The target was conopressin/conophysin, isoform 2, from Conus monile.

Target sequence: QPTRQCMSCGPDGVGQCVGPSVCCGLGLGCLMGTPETEVCQKENESSVPCAISGRHCGMDNTGNCVADGICCVEDACSFNSLCRVDTDQEDSVSARQELLTLIRRLLVNRQYD

Starting minibinder sequence: NSMNASKEQEYELLLSIFNDMAEELQKMLSESPASEEAEEEIETLKEFQKMTAEKQKEFDEWKASQQ

Predicted complex (target, then binder):
Amino acid sequence: QPTRQCMSCGPDGVGQCVGPSVCCGLGLGCLMGTPETEVCQKENESSVPCAISGRHCGMDNTGNCVADGICCVEDACSFNSLCRVDTDQEDSVSARQELLTLIRRLLVNRQYD
Amino acid sequence: NSMNASKEQEYELLLSIFNDMAEELQKMLSESPASEEAEEEIETLKEFQKMTAEKQKEFDEWKASQQ
Repeated sequence: QPTRQCMSCGPDGVGQCVGPSVCCGLGLGCLMGTPETEVCQKENESSVPCAISGRHCGMDNTGNCVADGICCVEDACSFNSLCRVDTDQEDSVSARQELLTLIRRLLVNRQYD
Repeated sequence: NSMNASKEQEYELLLSIFNDMAEELQKMLSESPASEEAEEEIETLKEFQKMTAEKQKEFDEWKASQQ
């Protein structure tokens, strides 16, 4: 079963390539169009399919959790609470705080180009 | 290989994620008791929605430039 894992990317290799310019990781979020995603072009040039590492999610468990709260099924990604790091029942407050943390991080890091 | 996404698809992916994140936070806030924290979080949501709208406009302009 030698489906290889997709190429690592991002700071310290903590992410994985989800698309040719998209790098996602649990502690990283999704980087799009940054220098850290350039390596993912090599993955796009490969004819050998790769598998994204991560918990299964989405319709019929056909997708993979690529970042905190983000599930990708092939080229379609969406927010999915099953992909959060902590899935405990009492965690609706925790889920809100984690989502807010991610959003605040995105607001701070919003590509000021 | 399923990783052959176009740049257009990359923008669509980003915006889809942003919109889904905003929708989920809005739902959580509507289900939470009112509080000063909730009011601050609503403002954060509004800022995020504004950022997402700006990104959507950026994408639309980029698409137009590809003519």

All structures and changes in binding described here were predicted by computation, and none was checked by experiment.

Trial 1 introduced L14→I + M28→L + T44→I into the binder, and binding held steady, according to the model. Neither design could be placed reliably on the target, so no contacts could be compared. The starting design remained the running best.

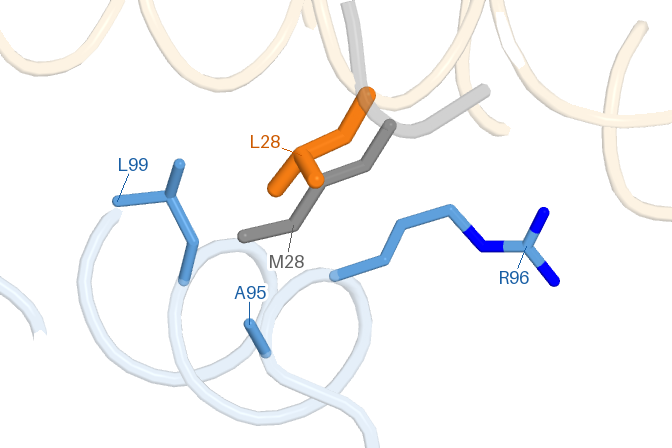
M28→L near target A95, R96 and L99, with the old side chain in gray, the new one in orange and target residues in blue. Dashes in these pictures mark polar contacts in a single prediction; the text goes by what most predictions agree on, which may be fewer bonds.

In trial 2, M3→Y + E10→Q made for an essentially unchanged binder in the prediction. An aromatic ring in the binder's opening loop and a neutral amide in helix 1 left the binding mode unresolved, and neither was kept.

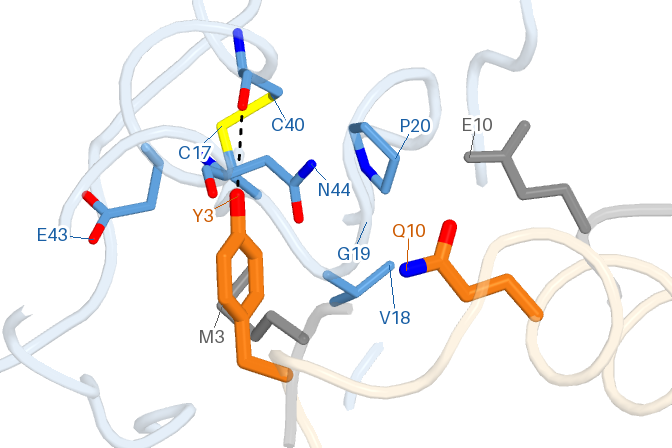
M3→Y + E10→Q near target C17, V18, G19, P20, C40, E43 and N44.

The A5→M + E24→W + T44→I variant of trial 3 was predicted to perform on par with the running best. Adding hydrophobic bulk to the opening loop and both helices still gave no well-defined complex, and the variant was set aside.

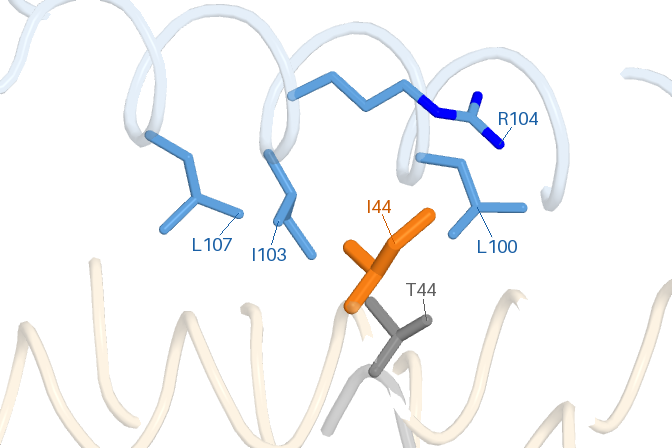
T44→I near target L100, I103, R104 and L107.

Trial 4 modified the binder through E10→D, and its predicted affinity rose. Where the glutamate design had no reliable placement, D10 hydrogen-bonded to target S21, including its backbone, and lay against target S21, V22 and M32. The shorter side chain probably held its carboxylate at a suitable distance from this target loop. The variant became the running best.

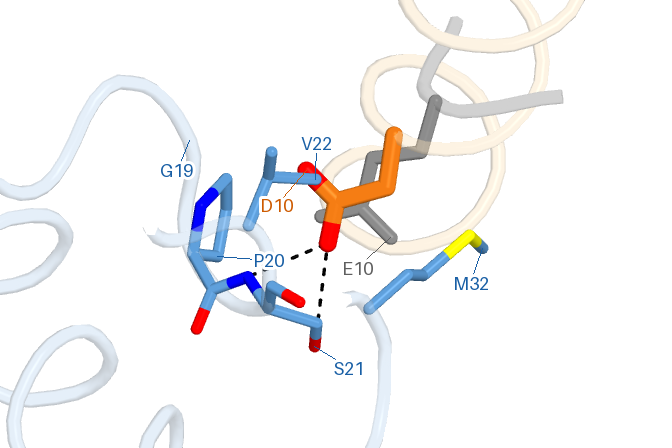
E10→D near target G19, P20, S21, V22 and M32.

In trial 5, the affinity of the M28→L variant was estimated to be lower than that of the running best. M28, in helix 1, had rested against A95, R96 and L99 of a target helix, whereas with leucine the binding mode became uncertain. Flexible, unbranched methionine may have followed that surface more closely, and it was retained.

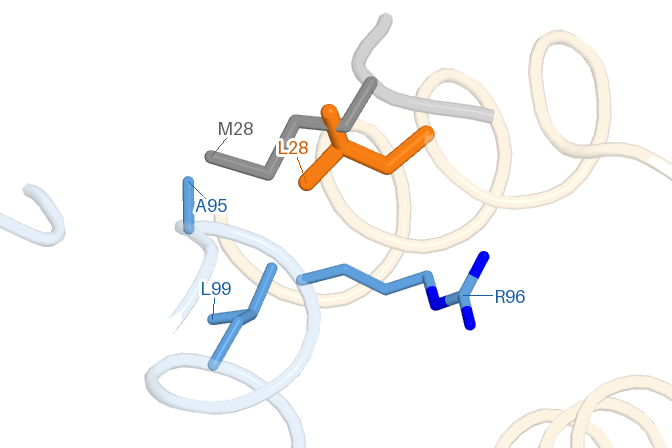
M28→L near target A95, R96 and L99.

Trial 6 combined D10→E + F18→M + M28→L, and modelled binding dropped. Beforehand, D10 had bonded to target S21, F18 had touched target L106, and M28 had met the helix around target R96. The variant had no dependable placement and was discarded. Trials 4 and 5 cast suspicion on positions 10 and 28, leaving the effect of F18→M unknown.

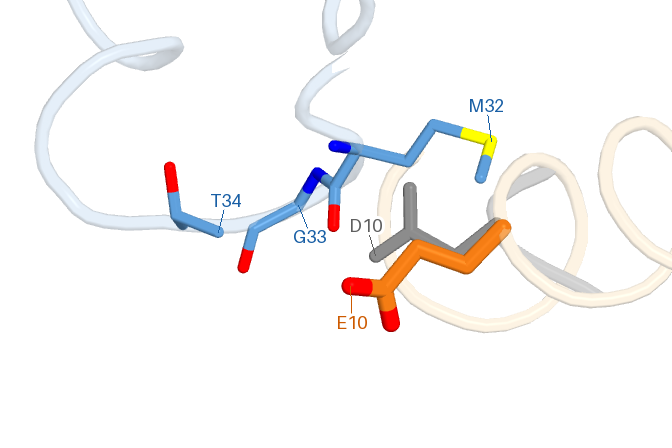
D10→E, with the old binder laid onto the new pose, near target M32, G33 and T34.

In trial 7, D20→S + L29→F + K50→Q made for a better predicted binder. S20 preserved the aspartate's contact with target S78 and its hydrogen bond to the backbone of target F79, without carrying a charge. F29 lay against target R96, which leucine had only grazed, while position 50 in helix 2 made no lasting contact in either form. Aromatic rings pair well with arginine, but no replacement was isolated. All three were carried forward.

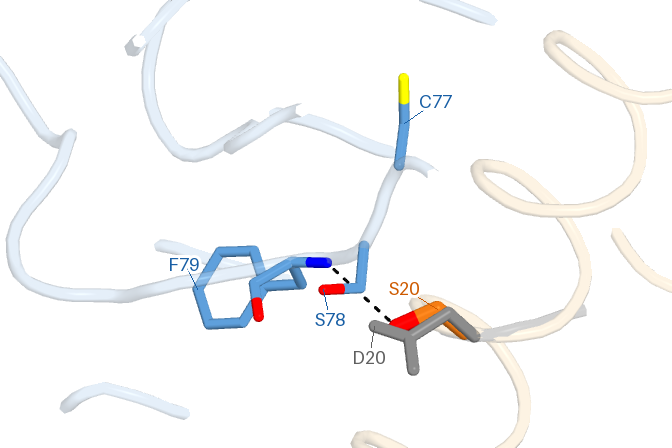
D20→S near target C77, S78 and F79.

The E24→I + E41→D + F48→M variant of trial 8 was predicted to perform far worse than the running best. E24 had leaned on target F79 and L99. In helix 2, E41 had formed a salt bridge with target R96 and a hydrogen bond with target Q97, while F48 had covered target I103, L106 and L107. The variant could not be positioned with confidence and was dropped. A shorter acid and a missing ring could both have loosened the hold on this target helix, although the three effects were inseparable.

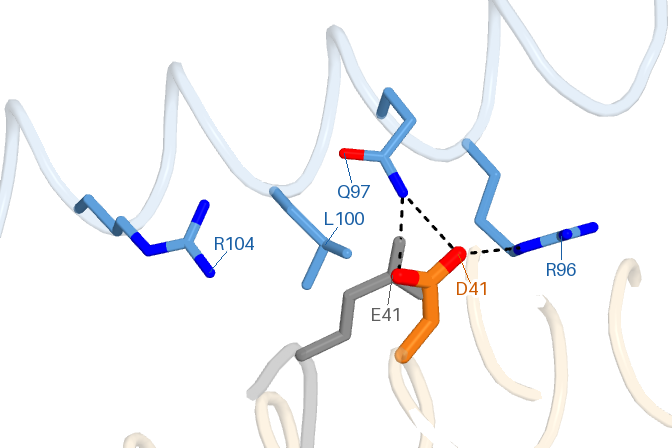
E41→D near target R96, Q97, L100 and R104.

Trial 9 altered the binder through L14→I, and computed affinity rose sharply. Leucine had touched target M32, whereas isoleucine reached target V22 as well. Elsewhere, the A5 backbone gained a hydrogen bond to target N44 and M21 met target I70, while some packing by S6, D10 and I17 was lost. Branching nearer the backbone apparently suited these target strands. This replacement had brought no evident benefit in the combination of trial 1, suggesting a dependence on context. The variant became the running best.

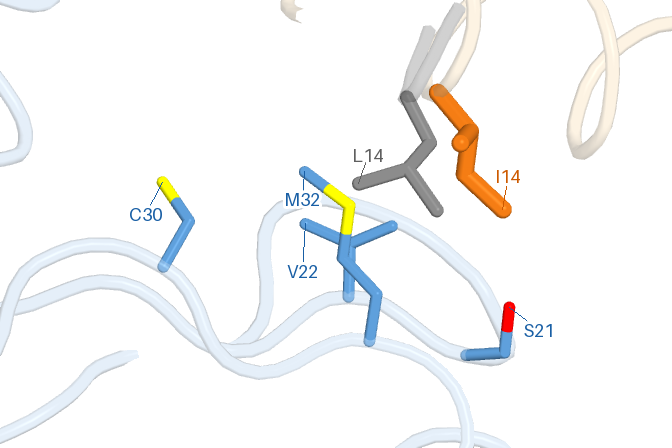
L14→I near target S21, V22, C30 and M32.

In trial 10, the affinity of the A5→S + L13→M + E24→L variant was estimated to be lower than that of the running best. Position 5 lost its backbone hydrogen bond to target N44. L13 had spanned target V18, V22, A76 and C77, but methionine kept only the last of these. L24 touched target F79 and L99 as glutamate had. The contacts thus pointed to positions 5 and 13 without separating them, and nothing was kept.

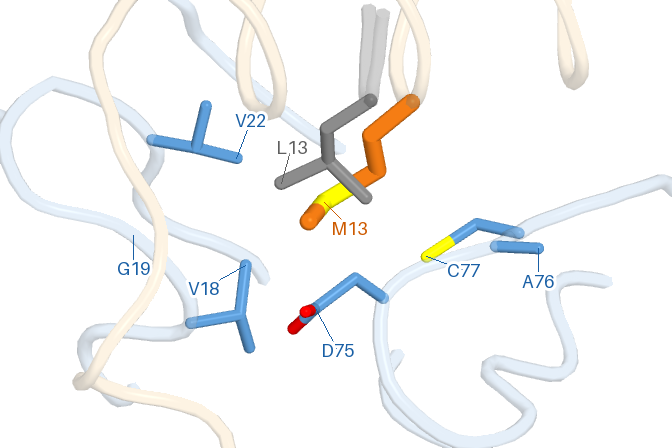
L13→M near target V18, G19, V22, D75, A76 and C77.

Trial 11 tested D10→Q, and binding dropped steeply, according to the model. Glutamine still hydrogen-bonded to target S21 but no longer to its backbone. A5 also lost its bond to target N44, and I14 its contact with target V22. Lengthening the side chain while removing its charge may have unsettled this end of the interface. D10 stayed.

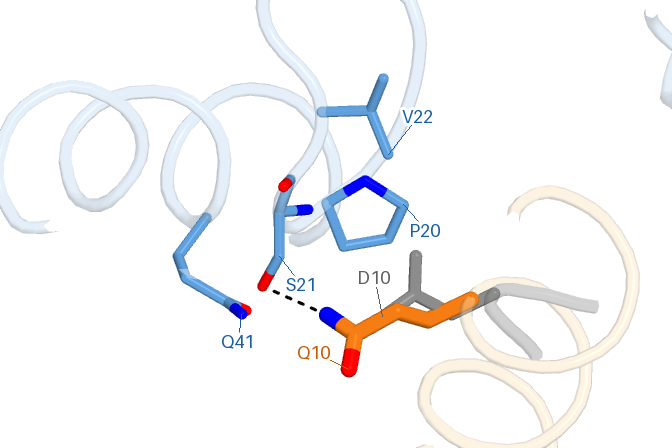
D10→Q near target P20, S21, V22 and Q41.

In trial 12, D10→E + F18→R made for a better binder in the prediction, and both replacements were adopted. E10 kept the negative charge and a hydrogen bond to target S21, though not the bond to its backbone. R18 remained against target M32 and exchanged the ring's contact with target L106 for a salt bridge to target D113. Since aspartate had been favored in trial 4, the new charge pair may have offset a cost at position 10, but neither replacement was tested alone in this background.

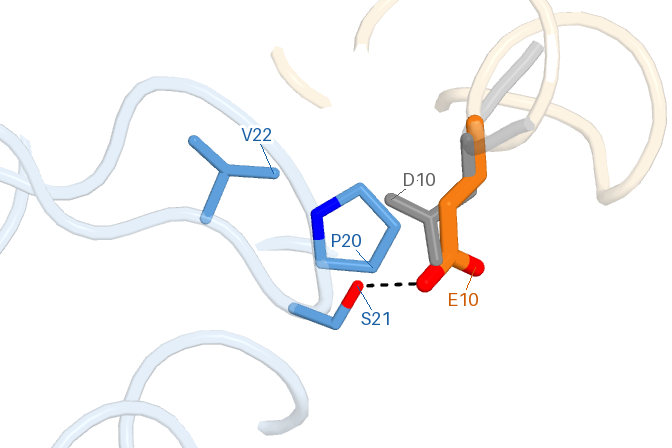
D10→E near target P20, S21 and V22.

The S32→A + E54→D variant of trial 13 was predicted to perform worse than the running best. Alanine removed the hydroxyl from the loop between the binder's helices, and the hydrogen bond to target R96 disappeared. D54 maintained the salt bridge to target R110. M21 and L25 also lost hydrophobic contacts, which gains at the binder's N-terminus apparently did not repay. Both replacements were rejected.

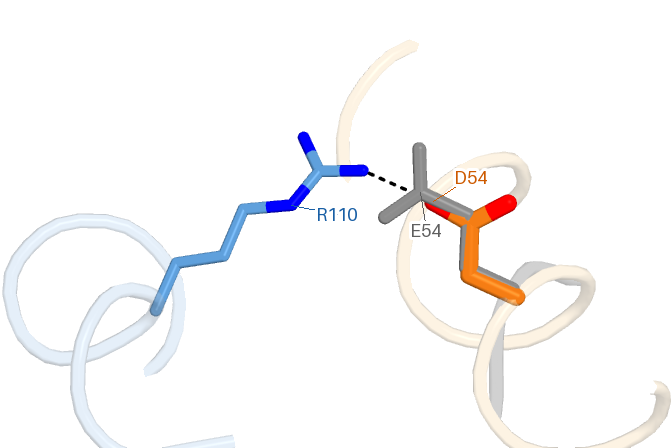
E54→D near target R110.

Trial 14 changed the binder through I14→K + E54→D, and its expected affinity fell. K14 still touched target V22 and M32 and added polar bonds to target S21 and D113, but D54 lost the salt bridge to target R110. Either that loss or the cost of placing a charge against a hydrophobic patch could have outweighed the new bonds. The running best was unchanged.

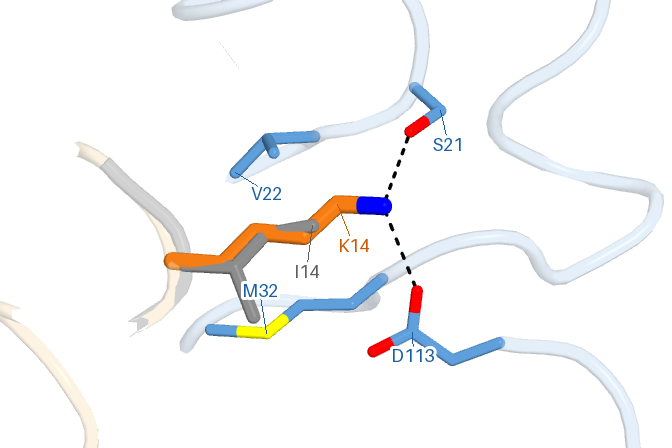
I14→K near target S21, V22, M32 and D113.

In trial 15, the affinity of the M21→L variant was estimated to be below that of the running best. M21 had reached from helix 1 to both the target's strands, at I70 and F79, and its helix, at L99, L102, I103 and L106. Leucine lost target I70 and L106, suggesting that this broad pocket called for methionine's length. M21 was retained.

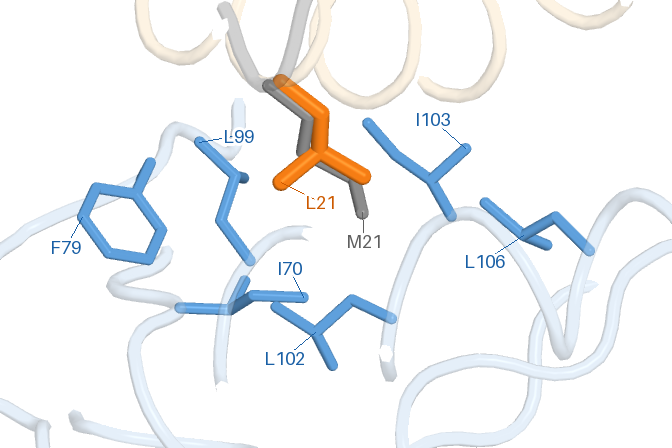
M21→L near target I70, F79, L99, L102, I103 and L106.

Trial 16 tested S20→T, and modelled binding held steady. Threonine preserved the hydrogen bond to the backbone of target F79, while its packing shifted from target S78 and F79 to target C77 and S78. The added methyl group seemed to be tolerated without benefit, and serine stayed.

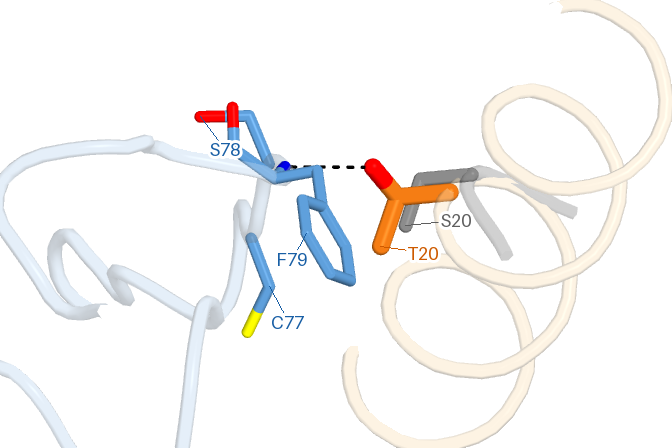
S20→T near target C77, S78 and F79.

In trial 17, I17→R + E41→Q + T44→D made for a far worse predicted binder. I17 had sat against target M32 and C77, T44 had touched target L100, and E41 had paired with target R96. No reliable complex emerged afterwards. Placing charges at nonpolar contacts while neutralizing a salt-bridge partner offered a plausible joint explanation, and the variant was discarded.

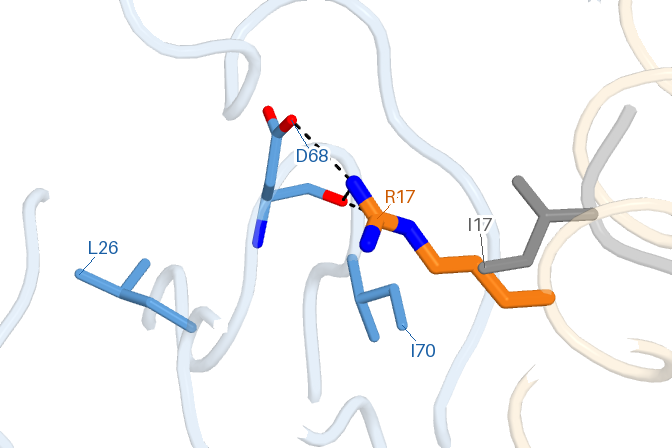
I17→R, with the old binder laid onto the new pose, near target L26, D68 and I70.

The A5→M + R18→M + E54→D variant of trial 18 was predicted to perform on par with the running best. M5 kept the backbone bond to target N44 and extended its packing from target P20 to target G19 and D75. M18 stayed against target M32, but the salt bridges to target D113 and R110 were lost. New contacts in the opening loop may have compensated, or those bridges may have contributed little. The variant was not adopted.

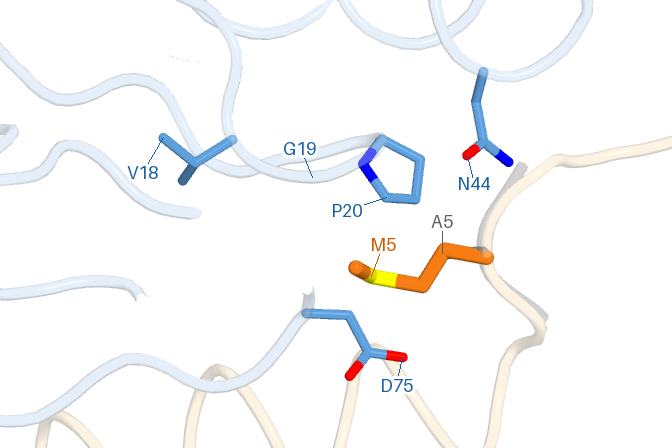
A5→M near target V18, G19, P20, N44 and D75.

Trial 19 modified helix 2 through E37→Q + T44→V, and predicted affinity held steady. Position 37 only brushed the target, at Q97 before and R104 afterwards. Valine, similar in shape to threonine, kept the contact with target L100, suggesting that the hydroxyl was dispensable. Neither replacement was carried forward.

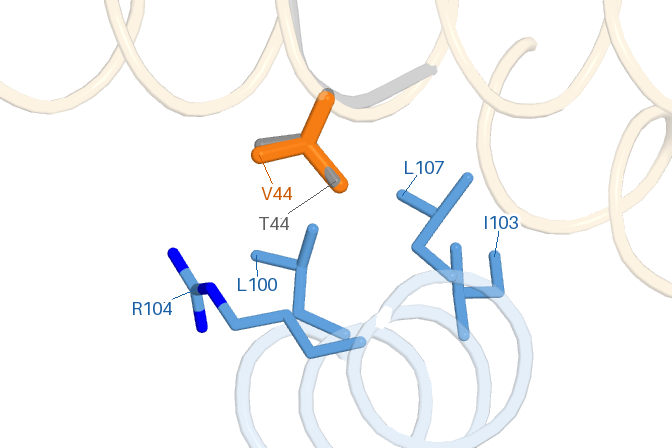
T44→V near target L100, I103, R104 and L107.

The best design overall was that of trial 12, which was predicted to bind far better than the start. It carried L14→I + F18→R + D20→S + L29→F + K50→Q, with position 10 returned to glutamate, and its interface was modelled with confidence.

Final sequence: NSMNASKEQEYELILSIRNSMAEELQKMFSESPASEEAEEEIETLKEFQQMTAEKQKEFDEWKASQQ

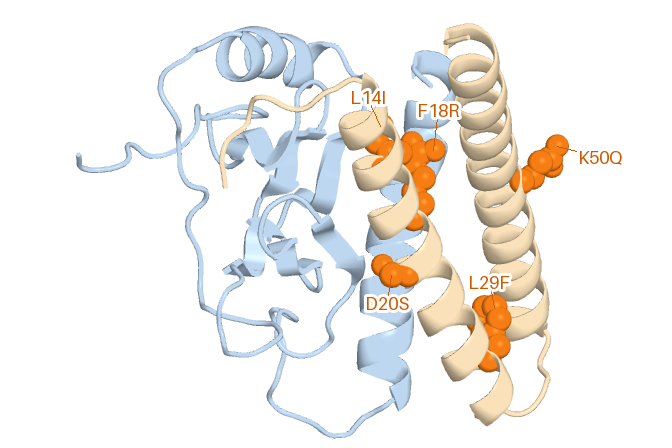
The whole final complex, with the target in pale blue, the binder in pale orange and the side chains that differ from the start as orange spheres.

Taken together, the predictions favored a binder that covered two hydrophobic surfaces of the target. The target's strands around V22, M32 and C77 were met by aliphatic L13, I14 and I17, with isoleucine at position 14 supported by a single replacement. The target's helix from A95 to L107 was met by L25, a flexible M28, aromatic F29 and F48, and a small, uncharged threonine or valine at position 44. The long side chain of binder M21 joined the two surfaces.

Around this core, the predictions favored an acid at binder position 10 beside target S21, and a small hydroxyl-bearing residue at position 20 beside the backbone of target F79. Binder S32 and E41 engaged target R96, although they were only ever replaced in combination. The salt bridges from binder R18 and E54 appeared more negotiable. The replacements to avoid, on these predictions, were leucine at position 21 or 28 and glutamine at position 10. Combined trials also argued, less directly, against charges at positions 14, 17 and 44, shortening or neutralizing E41, and removing the ring of F48.